Q: The target is a carrier domain-containing protein from Streptomyces: MHTKQLTDTIIAFWERATGEDGLTPEDNFFDLGGDSLTAATILALVQREYGLEAELSLIFDNPTVEEFVESLDEKLTTAPHQGADV

The starting binder is an antibody Fv: VH: EVQLVESGGGLVQPGRSLRLSCTASGFTLSNYLISWVRQAPGKGLEWVAEIIGIDDPSHTEYAESVKGRFTISRDDSKSIVYLQMNSLRTEDTALYYCTRFPHPPRTGRGDELDGTGVWGKGTTVTVSS VL: DIQMTQSPSSVSASVGDRVTITCRASQSVYSFLNWYQQKPGKAPKLLIYAASNLQSGVPSRFSGSGSGTDFTLTISSLQPEDFASYFCQQDSSRTVTFGGGTKVEME

Predicted starting complex, target first:
């Protein structure tokens, strides 16, 4: 389950990383010209906002905005971030 | 036009520290991922560290061989990327390149500088007793 | 880390020969595989990015193919300036790794 707020935030991250405007949940990372730099940028923004570290494959294996949001929401829900890391 | 210039190499004893600098010109650091890659004499290329230009110093990655000893950082106001190398070992002896890895040009964006990979000429680090 | 196994380690060839170099990844790198040329005393130069895209200014005799774990760089007709070392590089994970290199030398 994911929230509208999470979707809107992830769209903003994807727009920043890809340089595209007006993205929707159906947009596909690879169709937008996404590469490893794009993926690393998105995951850096996710880590800063939510504290979650993930491999680039999270995006590559879930390449639409809504697929990525669903995967991300599941990880945030079932494995809460522990901010005790040094 | 687009240029990376490394400096700060030298001869040091094992266990000592050295700080490398990479000065960028012709582009804005905050838009690019910058890496250090080293090449030991007669050997292949080994990626060392990278920093993503999103103004978040916590977003760095390191090769396992240098993790805990090397720190990559940047100063966007000076257009410089640093590699702080602590607890140096003889196996750290290499020519150290600063590089901007390629990415495809993005369509419709004002920040689509050419995605050509850029390499400096390197700076030599020799760790020897 | 993803290990990149490059073969052959060297090849002796003549001008006009077709040269094929392969790179195998220990796990899928999708299409995030670059090829570089390096001449003695020089920094590496990008040839191919994202497996098959020819970098601007690189002659069309260079081509790349593959996806997943198996990749190939081909020089269709070797020229005198192509005697050099060649490296593959993946950037599909948070860490970056290079192949061990292939030296193409005059027969």
């Amino acid at each position: 389950m994911h929230t509208k707020q999470l979707t809107d935030t992830i769209i903003a991250f994807w727009e920043r990383a890809t340089g595209e405007d007006g993205l929707t949940p159906e947009d596909n990372f690879f169709d937008l010209g996404g590469d490893s730099l794009t993926a690393a940028t998105i995951l850096a923004l996710v880590q800063r906002e939510y504290g979650l570290e993930a491999e680039l494959s999270l995006i590559f294996d879930n390449p639409t905005v809504e697929e990525f949001v669903e995967s991300l929401d599941e990880k945030l829900t079932t494995a809460p971030h522990q901010g005790a890391d040094v | 036009e687009v240029q990376l210039v490394e400096s700060g190499g030298g001869l040091v004893q094992p266990g000592r520290s050295l700080r490398l600098s990479c000065t960028a010109s012709g582009f804005t650091l905050s838009n690019y991922l910058i890496s250090w890659v080293r090449q030991a004499p007669g050997k292949g290329l080994e990626w060392v560290a990278e920093i993503i230009g999103i103004d978040d110093p916590s977003h760095t990655e390191y090769a396992e061989s240098v993790k805990g000893r090397f720190t990559i950082s940047r100063d966007d106001s000076k257009s410089i990327v640093y590699l702080q190398m602590n607890s140096l070992r003889t196996e750290d002896t290499a020519l150290y390149y600063c590089t901007r890895f390629p990415h495809p040009p993005r369509t419709g964006r004002g920040d689509e500088l050419d995605g050509t990979g850029v390499w400096g000429k390197g700076t030599t680090v020799t760790v020897s007793s | 880390d993803i290990q990149m196994t490059q073969s052959p380690s060297s090849v002796s060839a003549s001008v006009g020969d077709r040269v094929t170099i392969t790179c195998r990844a220990s796990q899928s790198v999708y299409s995030f595989l670059n090829w570089y040329q390096q001449k003695p005393g020089k920094a590496p130069k990008l040839l191919i990015y994202a497996a098959s895209n020819l970098q601007s200014g690189v002659p069309s005799r260079f081509s790349g193919s593959g996806s997943g774990t198996d990749f190939t760089l081909t020089i269709s007709s070797l020229q005198p300036e192509d005697f050099a070392s060649y490296f593959c590089q993946q950037d599909s994970s948070r860490t970056v790794t290079f192949g061990g290199g292939t030296k193409v030398e005059m027969e």

How does it sit on the target?

A: All structures and binding changes here are computed, with no measurement to confirm them. HC and LC mark the antibody's heavy and light chains, each numbered sequentially; unprefixed residues are the target's.

HC L33 rests on L37, HC I52 on A40, and HC I54 and HC H59 on A44. CDR-H3 reaches G19, D35 and L37. LC Y30 and LC F32 meet F60, LC D91 hydrogen-bonds to S36, and LC R94 lies against E55.

Q: Would LC R94E be preferred over this parent?

A: No, the parent is predicted to bind better. Its CDR-L3 arginine hydrogen-bonds to the A54 backbone beside E55. Glutamate there may be repelled, though the variant cannot be reliably placed on the target.

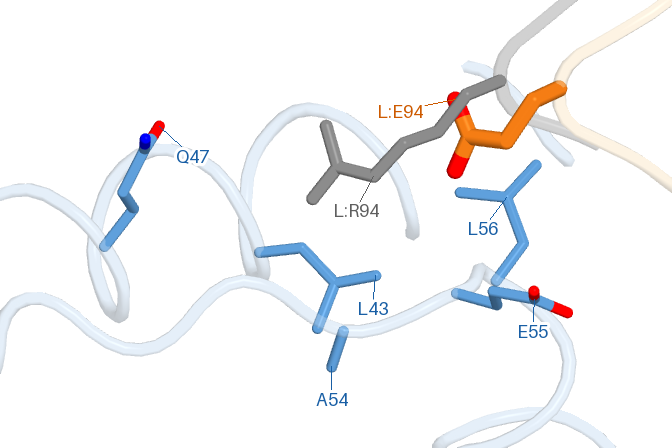
LC R94E near A54 and E55, with the old side chain gray, the new one orange and target residues blue. Each close-up shows one of several predicted models, with close polar atoms joined by dashes; the text goes by what most predictions agree on, which may be fewer bonds.

Q: What consequence do HC P104Y and HC D111K have together?

A: Predicted binding strengthens, making this the parent. HC Y104 forms a backbone hydrogen bond with D35, where proline only packed. HC 111 has no lasting contact either way, but HC R109 gains a salt bridge to E20. A more adaptable, more positive loop may suit this acidic surface, though neither replacement can be credited alone.

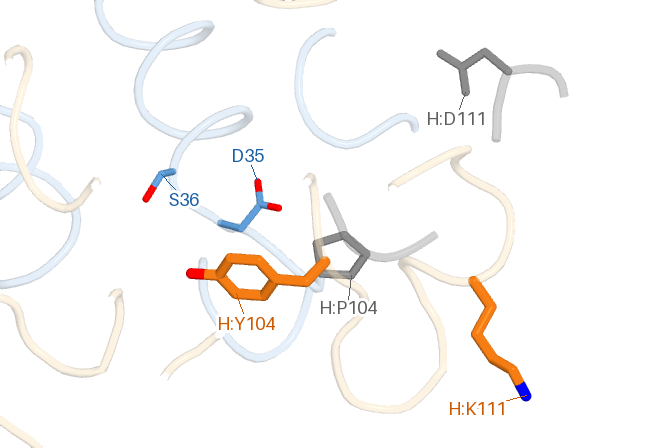
HC P104Y and HC D111K, shown with D35 and S36.

Q: Is HC I54V better, worse or the same?

A: About the same in the predictions, so the parent stays. Valine keeps this CDR-H2 position against helical A44 and L45 and adds T41, while HC R109 loses its salt bridge. A smaller branched side chain seems adequate in this background.

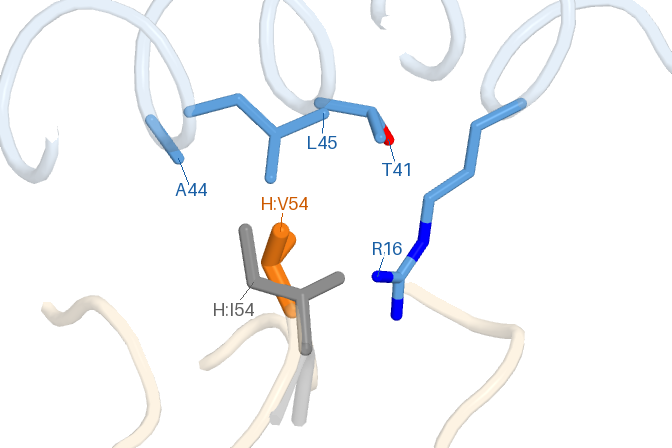
HC I54V beside T41, A44 and L45.

Q: Would dropping HC P57V mean missing a better binder?

A: No, it is expected to bind about equally and is left behind. Valine reaches R48 where proline has no stable partner, but that contact apparently adds little.

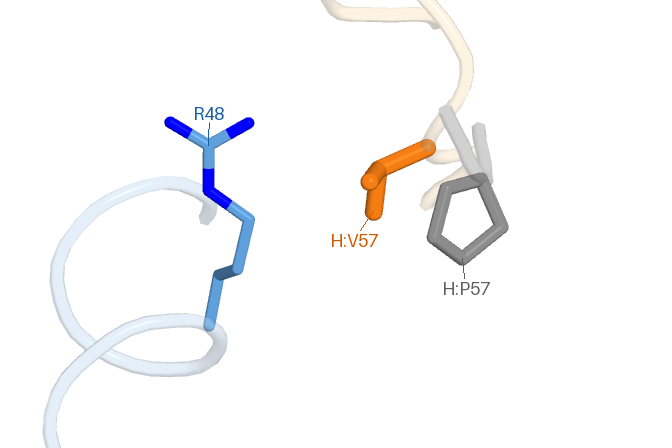
HC P57V beside R48.

Q: What is the effect of HC I52L?

A: Positive, by prediction, and it carries forward. Leucine keeps A40 and also reaches T41, although HC H103 loses a hydrogen bond to D35. The side chain is no larger, so moving its branch outward probably improves the fit against the helix.

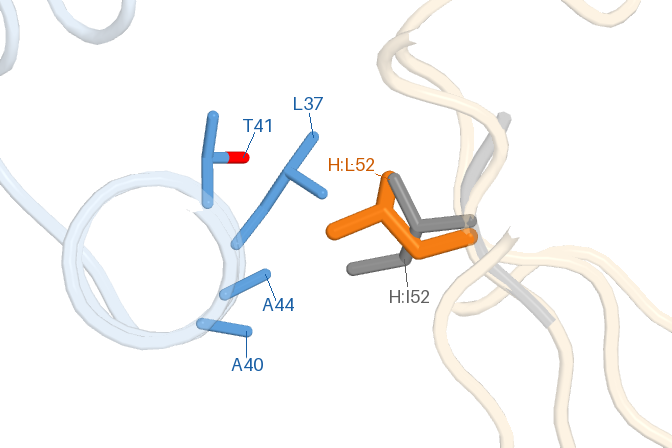
HC I52L among L37, A40, T41 and A44.

Q: Would HC I54W be preferred over the parent?

A: No, its modelled binding is far weaker. Tryptophan gives up A44 and L45 and only grazes R48, while LC R94 loses E55. Since valine is tolerated here, the bulky ring probably fails to fit and shifts the antibody.

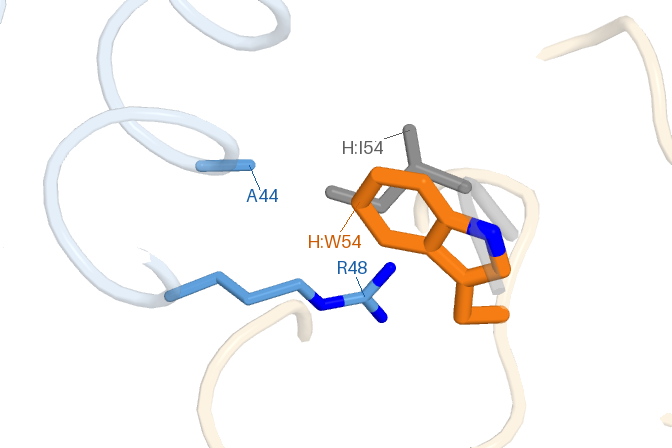
HC I54W near A44 and R48, with the parent overlaid on the variant's pose.

Q: What do LC F32N and LC S92A together do to binding?

A: It becomes much weaker in the prediction. In the parent, LC F32 lies against F30, D35 and F60, while LC S92 skims S36, L56 and F60. Lost aromatic packing is a plausible cause, but the variant's placement is uncertain and the replacements cannot be separated.

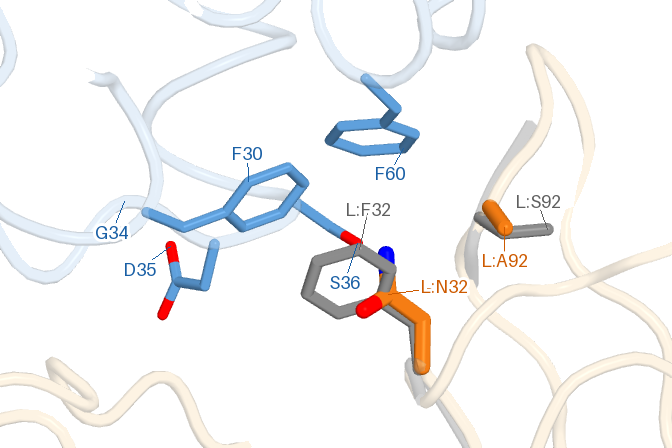
LC F32N and LC S92A, overlaid on the parent's pose near F30, S36 and F60.

Q: Is HC L113R better, worse or the same?

A: Better, as computed, and it becomes the parent. Leucine has no steady partner, whereas arginine forms a salt bridge with D35 and a hydrogen bond to the G33 backbone. Elsewhere in CDR-H3, HC T107 gains a hydrogen bond to E20, HC G108 to the L32 backbone and HC R109 to the D21 backbone. The arginine may anchor the whole loop.

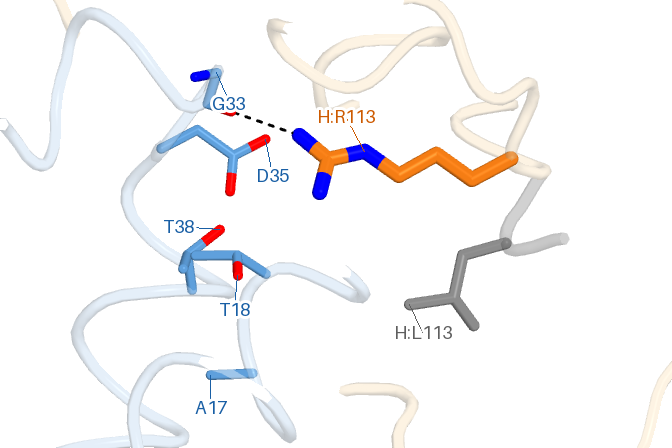
HC L113R near G33, D35 and T38.

Q: If I drop the variant pairing HC H59E with HC R113K, do I miss a better binder?

A: No, predicted binding declines. HC E59 still touches A44, but lysine loses the bonds to G33 and D35. Its amine may not replace arginine's broad hydrogen-bonding head, though the added acid could also contribute.

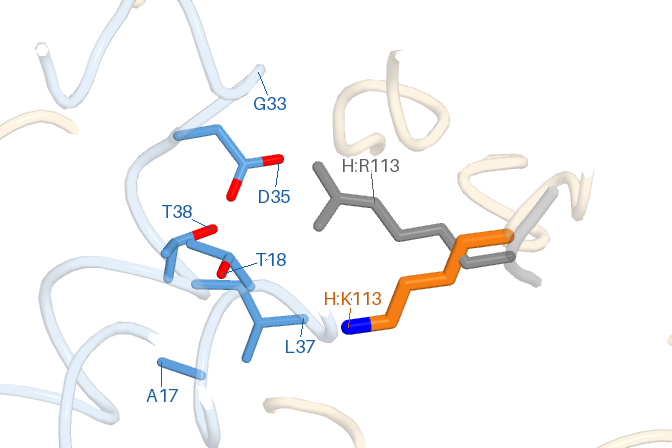
HC R113K near G33 and D35.

Q: Briefly, what is the effect of HC L33V?

A: Strongly negative, by prediction. This CDR-H1 residue still meets L37, but HC L52 loses T41 and HC D55 loses a salt bridge to R48. Leucine's extra reach may keep neighboring CDR-H2 seated.

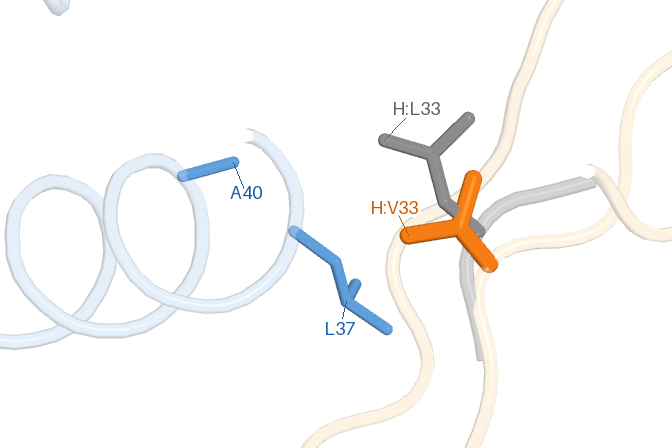
HC L33V beside L37 and A40.

Q: Would LC S92M be favored over the parent?

A: No, the parent is expected to bind far better. Methionine presses on F60, which serine only brushes, but HC I54 leaves A44 and LC R94 loses its backbone hydrogen bond with E55. Extra bulk here seems to disturb the wider fit.

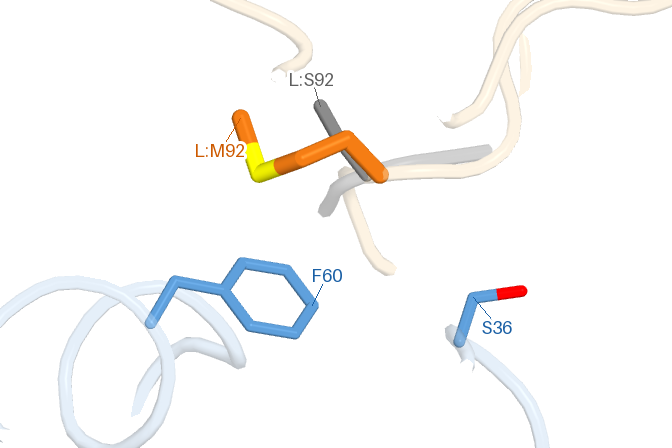
LC S92M near S36 and F60.

Q: What consequence does LC F32L have?

A: Computed binding falls sharply. Leucine retains F30, D35 and F60, yet across the interface CDR-H2 loses packing against T41, A44 and L45. The flat ring in CDR-L1 may set the antibody's angle in a way leucine cannot.

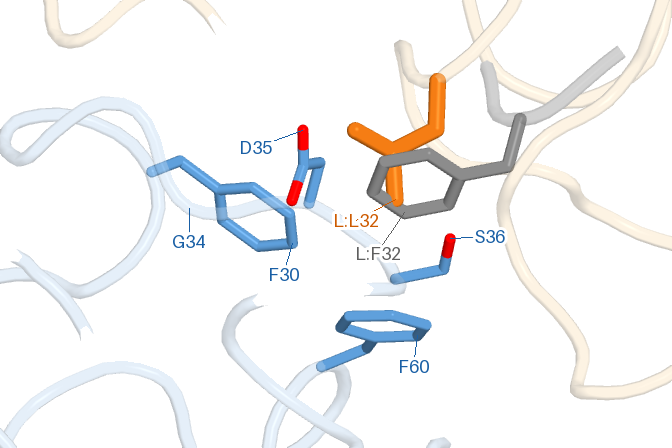
LC F32L among F30, D35 and F60.

Q: Is HC I54V with LC S31N better, worse or the same?

A: Far worse, as modelled. Valine keeps isoleucine's partners and adds T41, and LC 31 makes no lasting contact before or after. However, HC L52 loses T41, and HC Y104 stops packing against G34 and D35. Valine's earlier neutrality casts suspicion on LC S31N, but the parent differs now, and the local contacts do not explain so large a drop.

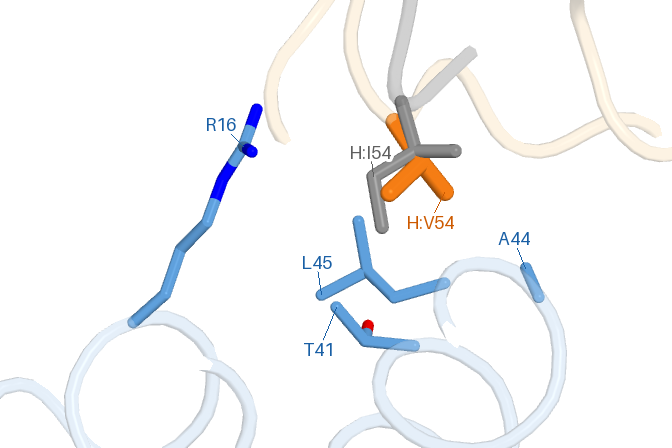
HC I54V near R16, T41, A44 and L45.

Q: Would leaving out HC G108F cost me a better binder?

A: No, expected binding weakens. Phenylalanine lies against L32, but glycine's backbone hydrogen bond to it disappears, as does the salt bridge from HC R109 to D27. Glycine probably permits a loop shape that a large side chain hinders.

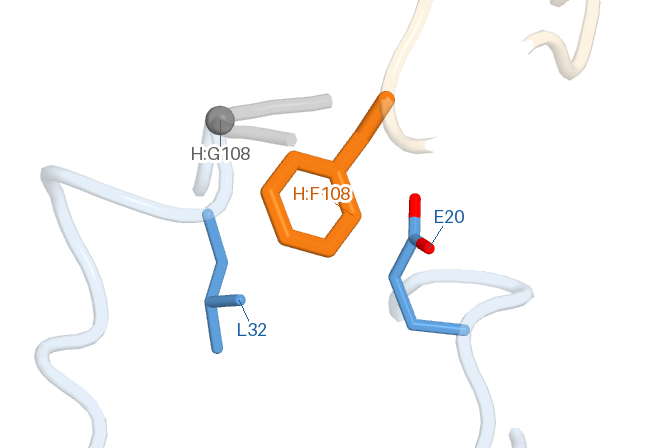
HC G108F near E20 and L32, with the parent overlaid on the variant's pose.

Q: What does HC R109D do to binding?

A: Negative is the prediction. Arginine lies along E20, hydrogen-bonds to the D21 backbone and pairs with D27. Aspartate keeps none of this, and neighboring loop residues lose hydrogen bonds too. The acidic target loop likely repels it.

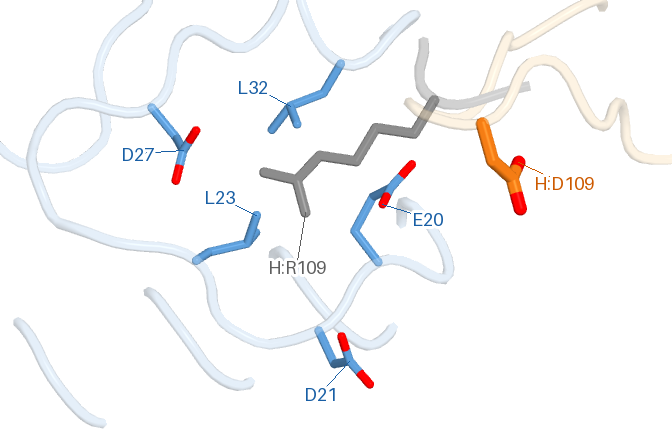
HC R109D near E20, D21 and D27.

Q: Would HC T107F be preferred over the parent?

A: No, predicted binding favors the parent. Threonine hydrogen-bonds to E20, whereas phenylalanine hardly reaches E20 or L32, and HC G108 and HC R109 lose their bonds to the target backbone. A small polar residue appears to suit this spot.

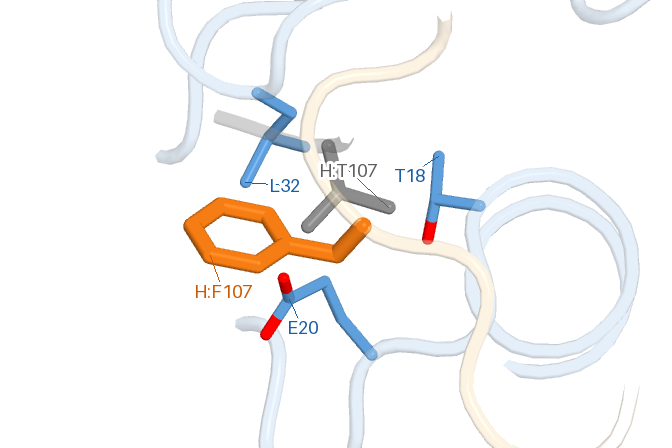
HC T107F near T18, E20 and L32.

Q: Which design ranks highest overall?

A: The one carrying HC I52L, HC P104Y, HC D111K and HC L113R: VH: EVQLVESGGGLVQPGRSLRLSCTASGFTLSNYLISWVRQAPGKGLEWVAEILGIDDPSHTEYAESVKGRFTISRDDSKSIVYLQMNSLRTEDTALYYCTRFPHYPRTGRGKERDGTGVWGKGTTVTVSS VL: DIQMTQSPSSVSASVGDRVTITCRASQSVYSFLNWYQQKPGKAPKLLIYAASNLQSGVPSRFSGSGSGTDFTLTISSLQPEDFASYFCQQDSSRTVTFGGGTKVEME

It is predicted to bind far better than the start, with moderate confidence in the modelled interface.

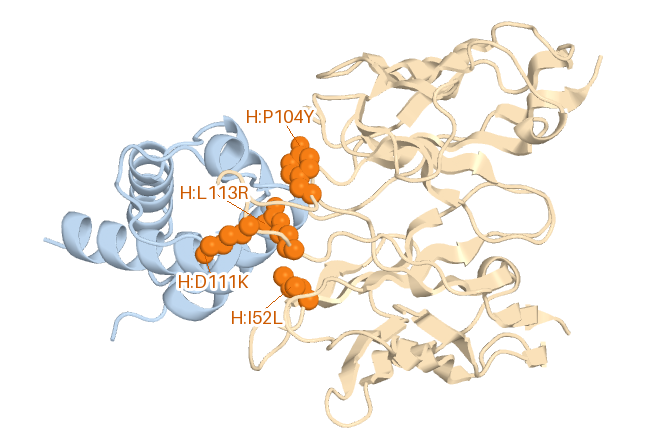
The whole complex, with the target pale blue, the binder pale orange and the replaced side chains as orange spheres.

Q: What does this target want from a binder?

A: The predictions favor a positive, hydrogen-bonding CDR-H3 against the acidic surface around E20, D27 and D35. That means arginine at HC 109 and HC 113, threonine at HC 107 and glycine at HC 108, with HC Y104 and HC K111 supported only as a pair.

Along the helix from L37 to L45, they favor closely fitted aliphatic side chains: leucine at HC 33 and HC 52, and isoleucine at HC 54. The light chain does best with an aromatic ring at LC 32 against F30 and F60, a small residue at LC 92, and arginine at LC 94 near E53 and E55.

They disfavor acids at HC 109 and LC 94, smaller residues at HC 33 and LC 32, and bulk at HC 54, HC 107, HC 108 and LC 92. A replacement that keeps or gains a local contact can still cost others across the interface.